# Side-chain substitutions in a nanobody against the Death on curing protein

The site on the Death on curing protein from Eubacteriales mixes nonpolar helical surface with charged side chains and exposed loop backbone. A binder has to cover the nonpolar parts while leaving the polar groups paired or in contact with water. All structures and binding effects here are model predictions, and experiments might show otherwise.

Target sequence: MITLTKDQIIMLHEAIYERYGGALGVLNEGMLDSALQAPFQTFGGEELYPETKDKIIRLAYGLIKNHSFRDGNKRIGALVLLTLLEINGYHVNASNEEFVDIIMGIAASEKDDEDLKKWVEKHIGS

Starting nanobody: QVQLVESGGGLVQPGGSLRLSCAASGFSIRDGLMGWYRQAPGKQRELVARFFEDVLRVYADSVKGRFTISGDNAKNTVYLQMNSLKPEDTAVYYCNARVLFFTYRGDRPDYWGQGTQVTVSS

Backbone model:
């Protein structure tokens, strides 16, 4: 899996802040660490998220929901989801409007990580 | 309307260097997840590098340490500096942009340039 480091994610968030405003900074570093670690969790020696795409989905979901940053959690989660899918060989076939709709549903707790997984599986591929 | 125009491709000997340019119009490259892809004959198109602002630069393992992606916001242009070129780098190189959803709400998922040929041969 090609991935982004914690520092790269923080730098991406800073770029979003500089463009679109909001409160700068990490609000809860423990929650950021939790979002970064969740994709690699094991139970009984088995990965909970064995496939690359499922790791990416779990990471993005955590970034949206964990409130790791003071502001811009939806935007960083969306940017990370798109970037990691693309760099790991998944072509995302969705308009920006469709993408905004699923991200907003996740943020509003109207959709969960299983809904995000179904959405991603529907939109990757030709 | 969004347009991407690549330039800088050509024929070069192994070990040589080329710089590709991607001039963008219709949006600011600051608002785009910018990238370079390549497609060799008989192979699938693959990601070479991704760029967002001065904060995100991601490279395929095959080009790390040899290729550098960068942007010039004033010229609205993204560059790919290719050093230590090898025959396996021979491909058509495409500029790609996904204009970010929070500044642009188009129906298209992303935009592609026409491609520029890079040939590395002795």
């Amino acid at each position: 899996m090609i991935t982004l480091t914690k520092d790269q994610i923080i730098m991406l968030h800073e770029a979003i802040y500089e463009r679109y405003g909001g409160a700068l900074g990490v609000l809860n570093e423990g929650m950021l660490d939790s979002a970064l670690q969740a994709p690699f969790q094991t139970f009984g020696g088995e990965e909970l998220y064995p496939e690359t795409k499922d790791k990416i989905i779990r990471l993005a979901y955590g970034l949206i929901k964990n409130h790791s940053f003071r502001d811009g959690n939806k935007r960083i989660g969306a940017l990370v989801l798109l970037t990691l899918l693309e760099i790991n060989g998944y072509h995302v076939n969705a308009s920006n409007e469709e993408f905004v709709d699923i991200i907003m549903g996740i943020a509003a707790s109207e959709k969960d990580d299983e809904d995000l997984k179904k959405w991603v599986e529907k939109h990757i591929g030709s | 309307q969004v347009q991407l125009v690549e330039s800088g491709g050509g024929l070069v000997q192994p070990g040589g260097s080329l710089r590709l340019s991607c001039a963008a119009s219709g949006f600011s490259i600051r608002d785009g997840l910018m990238g370079w892809y390549r497609q060799a004959p008989g192979k699938q198109r693959e990601l070479v590098a991704r760029f967002f602002e001065d904060v995100l630069r991601v490279y395929a393992d095959s080009v790390k340490g040899r290729f550098t992606i960068s942007g010039d916001n004033a010229k609205n242009t993204v560059y790919l500096q290719m050093n230590s070129l090898k025959p396996e780098d021979t491909a058509v190189y495409y500029c790609n942009a996904r204009v970010l959803f929070f500044t642009y709400r188009g129906d298209r998922p992303d935009y592609w340039g026409q491609g520029t040929q890079v040939t590395v041969s002795s």

Numbering is sequential along each chain, not by an antibody scheme. Target residues are labelled as such, and all others belong to the nanobody. Each trial modifies the working design, the best so far, and is compared with it.

## Trial 1: R30E, R57S and P109K

R30, in CDR1, lies against target R19 despite their like charges and hydrogen-bonds to it through backbone. R57, in CDR2, has no steady target contact, and P109, in CDR3, rests on target A94.

Predicted binding is far weaker, and the starting design is retained. The variant cannot be placed reliably on the target, so contacts offer no explanation.

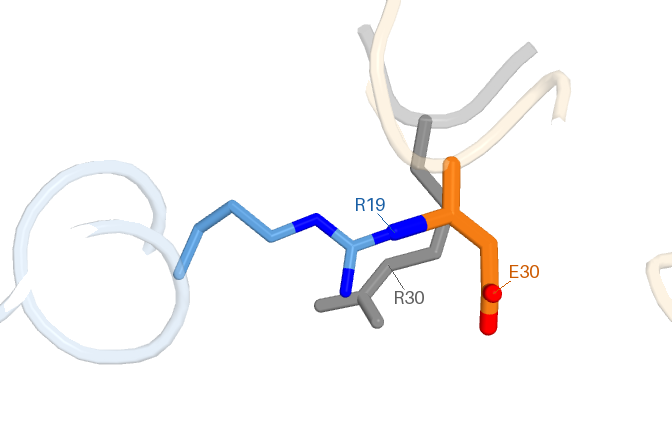
R30E beside target R19, with the old side chain in gray, the new one in orange and the target in blue. The close-ups each come from a single predicted structure, whose polar contacts are dashed; the text goes by what most predictions agree on, which may be fewer bonds.

## Trial 2: R30W and F102I

Tryptophan replaces the arginine beside target R19, and isoleucine replaces F102, a CDR3 residue lying against target Y20 and R75.

The pair is expected to reduce affinity greatly and is dropped. No dependable complex emerges. Losing an aromatic face at 102 may matter, but its effect cannot be separated from that of R30W.

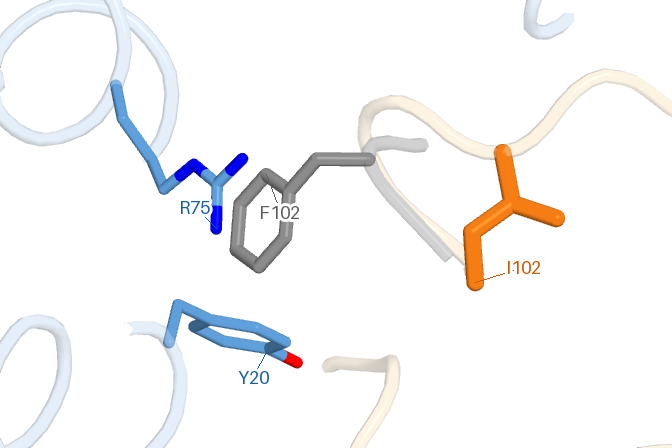
F102I with target Y20 and R75.

## Trial 3: E53D and G106K

E53, in CDR2, forms a salt bridge with target R19, while G106, in CDR3, only grazes target S95 and N96.

Predicted binding is essentially unchanged, and neither substitution is kept. D53 preserves the salt bridge but sits near the like charge of target E18, and K106 merely brushes target E97. Neither appears to add much.

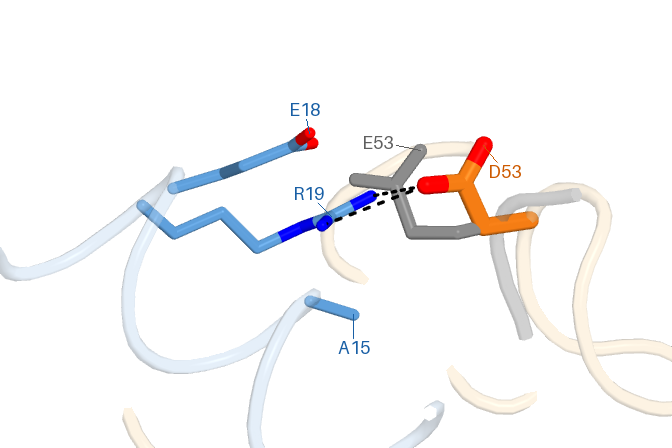
E53D with target A15, E18 and R19.

## Trial 4: F102W

The phenylalanine against target Y20 and R75 becomes tryptophan.

This variant is predicted to bind better and becomes the working design. W102 keeps those partners and also reaches target I16, so the larger ring probably fills nonpolar space that phenylalanine leaves open. Nearby, R30 and D31 make new contacts with target Y20, and L33 shifts from target T83 to L79.

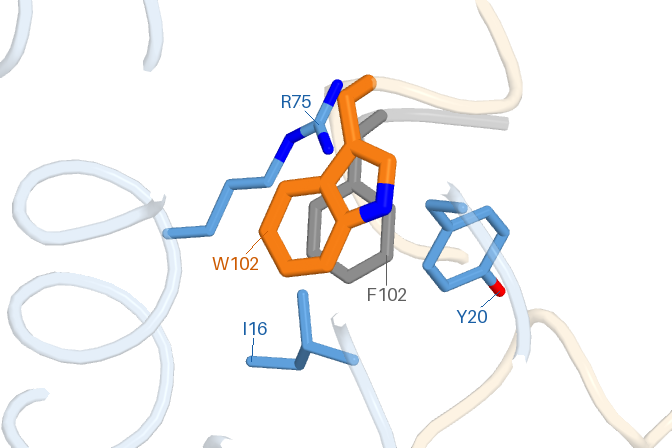
F102W with target I16, Y20 and R75.

## Trial 5: N96L and Y104R

The nanobody's N96, at the base of CDR3, lightly touches target E86 and H91. Y104 makes a backbone hydrogen bond to target N96.

Together the substitutions are computed to be highly unfavorable, and they are discarded. With no trustworthy binding geometry, the cause remains unresolved.

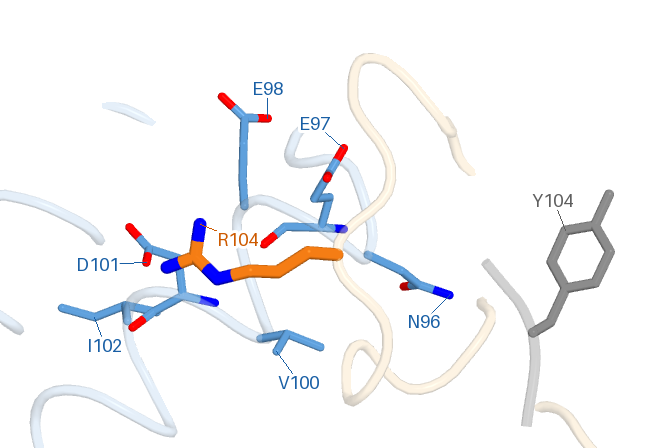
Y104R, laid onto the earlier design's pose, with target N96, E97, E98, V100 and D101.

## Trial 6: E53Q

In the working design, E53 now makes only marginal contact with target R19. Glutamine removes its charge while preserving its size.

The variant ranks about level and is not adopted. Q53 skims target A15, R19 and Y20, which suggests that the negative charge here contributes little.

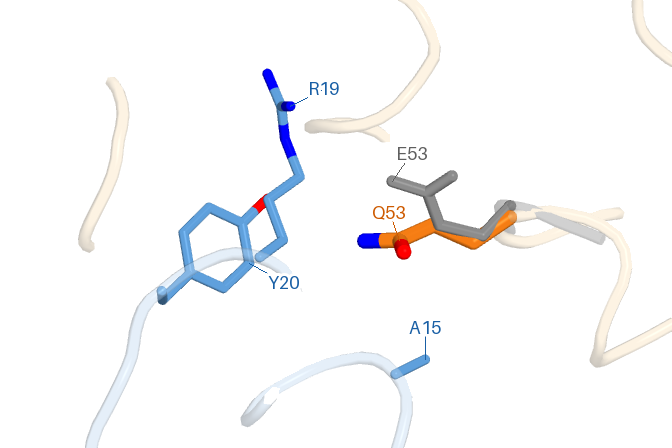
E53Q with target A15, R19 and Y20.

## Trial 7: V55E, N96W and P109T

V55, in CDR2, sits against target M11, L12 and A15. N96 is at the fringe of target E86 and H91, and P109 rests on target N93 and A94.

The variant is predicted to bind much worse and is set aside. Its placement on the target is uncertain. Putting a carboxylate on the nonpolar patch under V55 could be costly, although either accompanying change might be responsible.

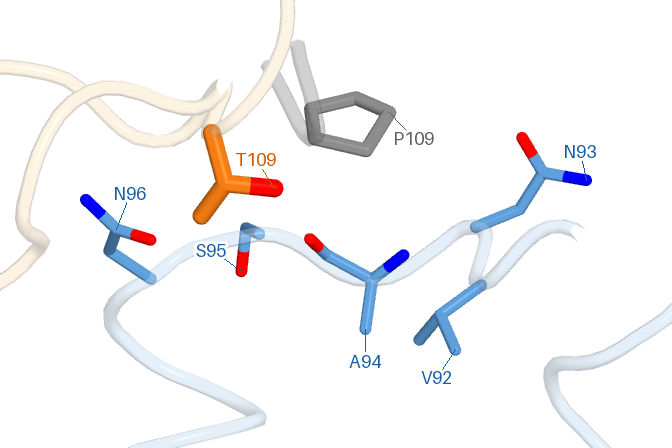
P109T, laid onto the earlier design's pose, with target residues V92 to N96.

## Trial 8: R30Q, L33F and D110Q

R30 lies against target R19 and has a backbone hydrogen bond to target Y20. L33, in CDR1, contacts target L79, and D110, in CDR3, hydrogen-bonds to target H91.

The combination ranks far lower, leaving the working design unchanged. Q30 makes a backbone hydrogen bond to target R19, and F33 spreads across target L12, L79 and T83. However, F52 loses target L79, and both position 110 and framework Y37 lose their hydrogen bonds to target H91. The larger ring may crowd its neighbors, but it is not tested alone.

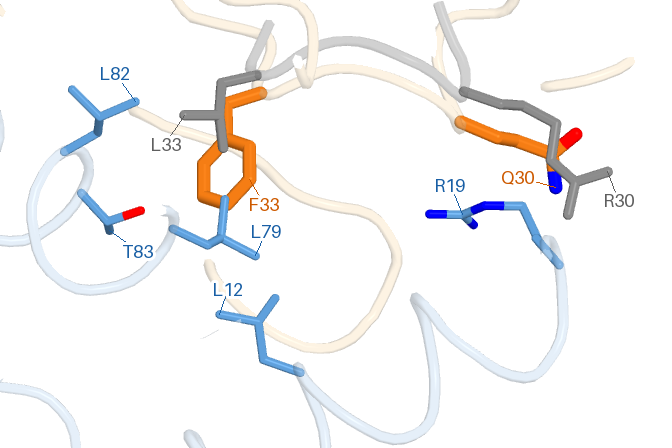
L33F and R30Q with target L12, R19, L79, L82 and T83.

## Trial 9: F52Y, R108E and P109M

F52, in CDR2, covers target L12 and L79. R108 just reaches target S95 and N96, and P109 lies on target N93 and A94.

The set is expected to enhance affinity, and all three substitutions enter the working design. M109 extends over target L82, V92, A94, N96 and F99, while D107 gains a backbone-to-backbone hydrogen bond with target N96. Y52 retains target L12, and E108 stays peripheral. A flexible nonpolar side chain reaching into a largely hydrophobic recess is a plausible explanation, though methionine's share is not isolated.

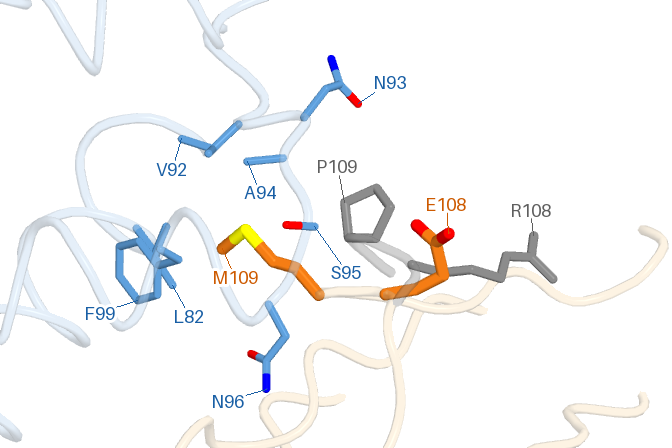
P109M and R108E with target L82, V92, N93, A94, S95, N96 and F99.

## Trial 10: E53L and R98I

E53 has little contact with target R19. R98, in CDR3, lies against target L82 and hydrogen-bonds to target H91 and the backbone of target V92.

Predicted binding is stronger, and both substitutions are carried forward. L53 settles against target A15 and R19, with a backbone hydrogen bond to the latter, whereas I98 only brushes target L82 and E86. D54 takes over the salt bridge to target R19 from D31, and Y52 gains contact with target T83 and a hydrogen bond to target E86. Leucine may suit the alanine and the aliphatic stem of the arginine, but R98I could also contribute.

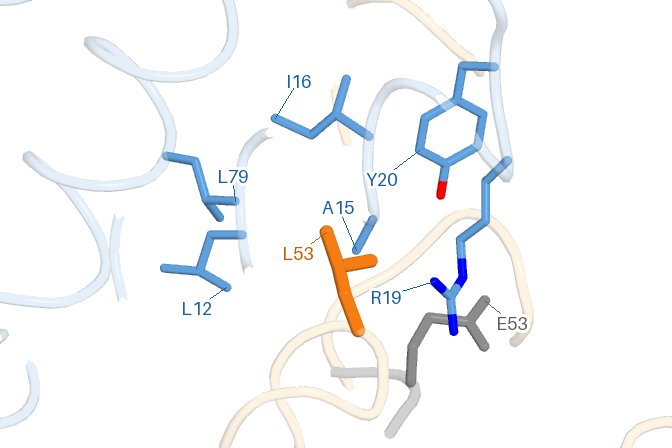
E53L with target L12, A15, I16, R19, Y20 and L79.

## Trial 11: L53D

Aspartate replaces the leucine that lies against target A15 and R19.

This single substitution is computed to be strongly unfavorable, so L53 stays. D53 hardly reaches target A15 and no longer engages target R19. D31 regains its salt bridge to that arginine, but R30 loses its hydrogen bond to target Y20. With the similar rankings of glutamate, aspartate and glutamine earlier, this suggests that nonpolar coverage matters more here than charge.

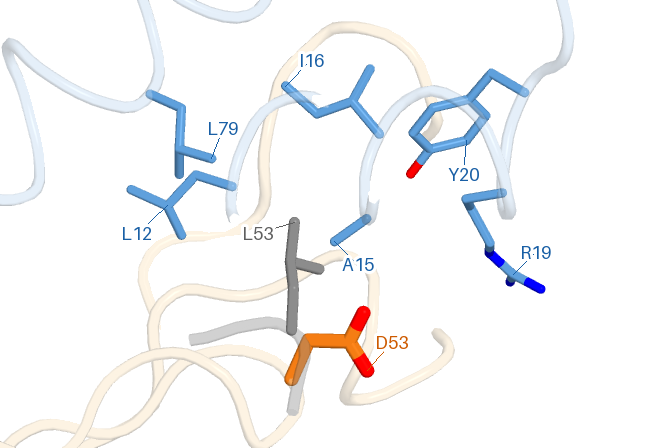
L53D with target L12, A15, I16, R19, Y20 and L79.

## Trial 12: D110N

D110, which hydrogen-bonds to target H91, becomes its neutral amide counterpart.

The change is computed to be roughly neutral and is not retained. N110 keeps that bond and adds one to the backbone of target V92. The charge therefore seems dispensable, and the extra bond brings no evident benefit.

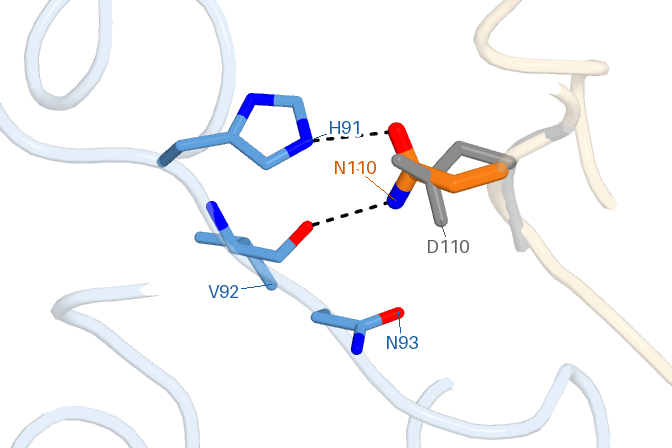
D110N with target H91, V92 and N93.

## Trial 13: R50K, L56I and N96L

In CDR2, R50 forms a salt bridge with target E86, and L56 skims target L4, Q8 and T83. N96 lightly touches target H91.

The variant is predicted to bind far worse and is rejected. K50 keeps the salt bridge, I56 meets target L12 and T83, and L96 lies against target H91, while framework Y37 and L47 lose contacts with target H91 and E86, respectively. These contacts do not clearly explain so large a drop. Every variant replacing N96 ranks far lower, although always with other changes present.

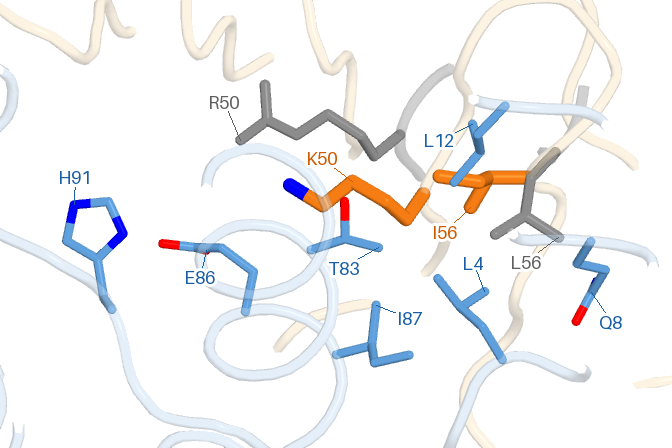
R50K and L56I with target L4, Q8, L12, T83, E86, I87 and H91.

## Trial 14: R30Y and Y104F

R30 sits near target R19 and hydrogen-bonds through backbone to target Y20. Y104 is in slight contact with target N96.

A large reduction in affinity is expected, and the working design stands. Y30 lies against target R19 without the bond to target Y20, and F104 remains marginal. L33, Y37 and L47 also lose contacts, suggesting a wider shift that cannot be assigned to either substitution.

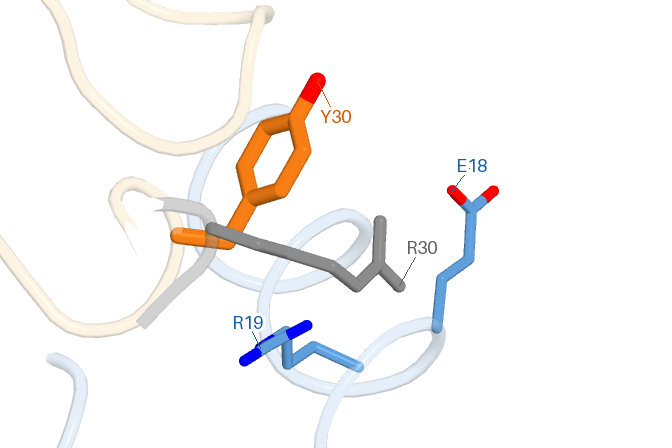
R30Y with target E18 and R19.

## Trial 15: R105L

R105, in CDR3, only grazes target N96.

Predicted binding is about the same, and arginine is kept. L105 has no persistent target contact, consistent with a position outside the interface. R30 loses its bond to target Y20 here too, so that bond alone seems not to decide the ranking.

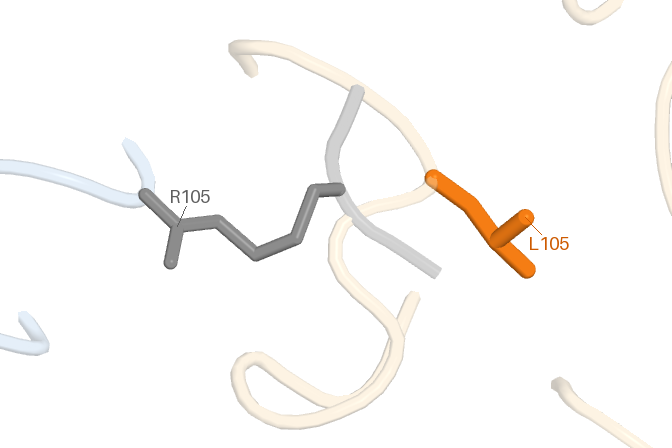
R105L, with the old binder laid onto the new pose and no target residue close enough to be drawn.

## Trial 16: R30D and R105T

R30D reverses the charge beside target R19, and R105T shortens the side chain at the edge of target N96.

The pair ranks lower and is not carried forward. D30 and D31 both form salt bridges with target R19, and T105 makes no steady contact. Meanwhile, L53 loses its backbone bond to that arginine, and Y52 loses target T83 and E86. Since position 105 tolerates leucine, R30D is the likelier cause, perhaps by pairing CDR1 with the arginine at the expense of CDR2.

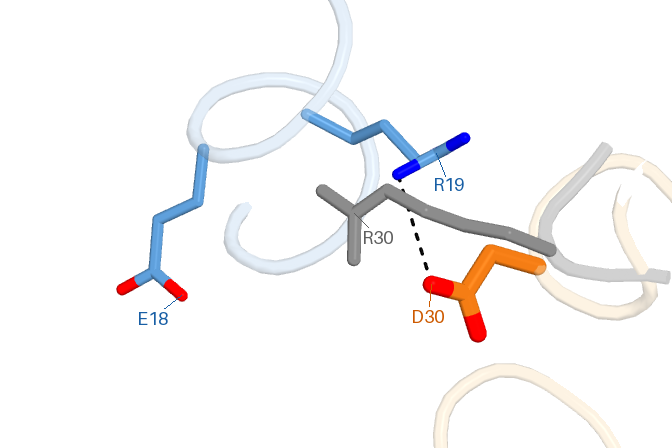
R30D with target E18 and R19.

## Trial 17: Y52F, L53D and F101P

Y52 contacts target T83 and E86, and L53 covers target A15 and R19. F101, in CDR3, sits among target A78, F99, V100 and I103.

Predicted binding is weaker, and the substitutions are dropped. F52 lies on target L12 and L79, lacking the hydroxyl that bonded to target E86. D53 pairs with target R19 but approaches target E18. P101 touches target N96, F99 and V100 without reaching target A78 or I103. L53D alone ranks far lower, so this result does not establish a separate cost for the other changes.

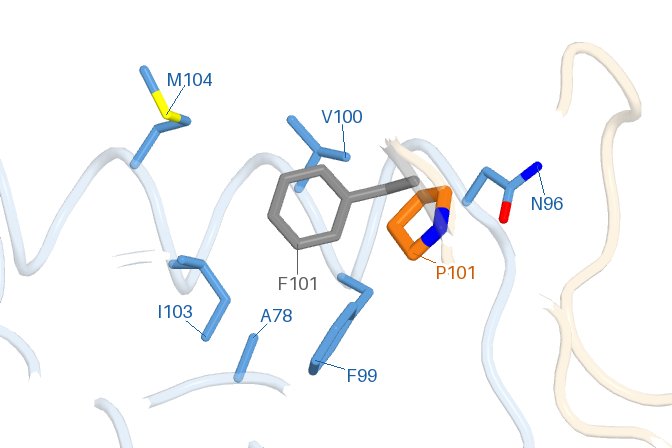
F101P with target A78, N96, F99, V100, I103 and M104.

## The final design and the target's preferences

The best design, from trial 10, carries F52Y, E53L, R98I, F102W, R108E and P109M. It is predicted to bind far better than the starting nanobody, and its interface is modelled with confidence.

Final sequence: QVQLVESGGGLVQPGGSLRLSCAASGFSIRDGLMGWYRQAPGKQRELVARFYLDVLRVYADSVKGRFTISGDNAKNTVYLQMNSLKPEDTAVYYCNAIVLFWTYRGDEMDYWGQGTQVTVSS

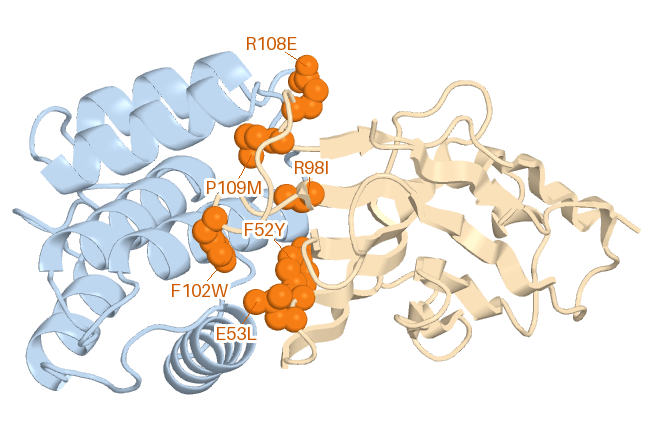
The final complex, with the target in pale blue, the nanobody in pale orange and side chains that differ from the start as orange spheres.

The predictions favor nonpolar side chains fitted to the target's helical surface. The clearest evidence supports a large aromatic at 102, against target I16, Y20 and R75, and leucine over aspartate at 53, against target A15 and R19. Methionine at 109, reaching target L82, V92 and F99, is favored as part of a combination. F101 near target A78 and I103, V55 on target M11 and L12, and L33 on target L79 extend this coverage, though their individual contributions are untested.

Polar partners complete the modelled interface. Y37, R50 and Y52 engage target E86, D54 pairs with target R19, and CDR3 backbone bonds to target A94 and N96. Either aspartate or asparagine at 110 serves target H91, and position 105 tolerates arginine or leucine.

The predictions argue against a carboxylate at 53. They also advise caution in replacing R30 or the nanobody's N96, since every combination that does so ranks lower. An added salt bridge to target R19 is no assurance of stronger predicted binding, particularly when neighboring contacts are lost.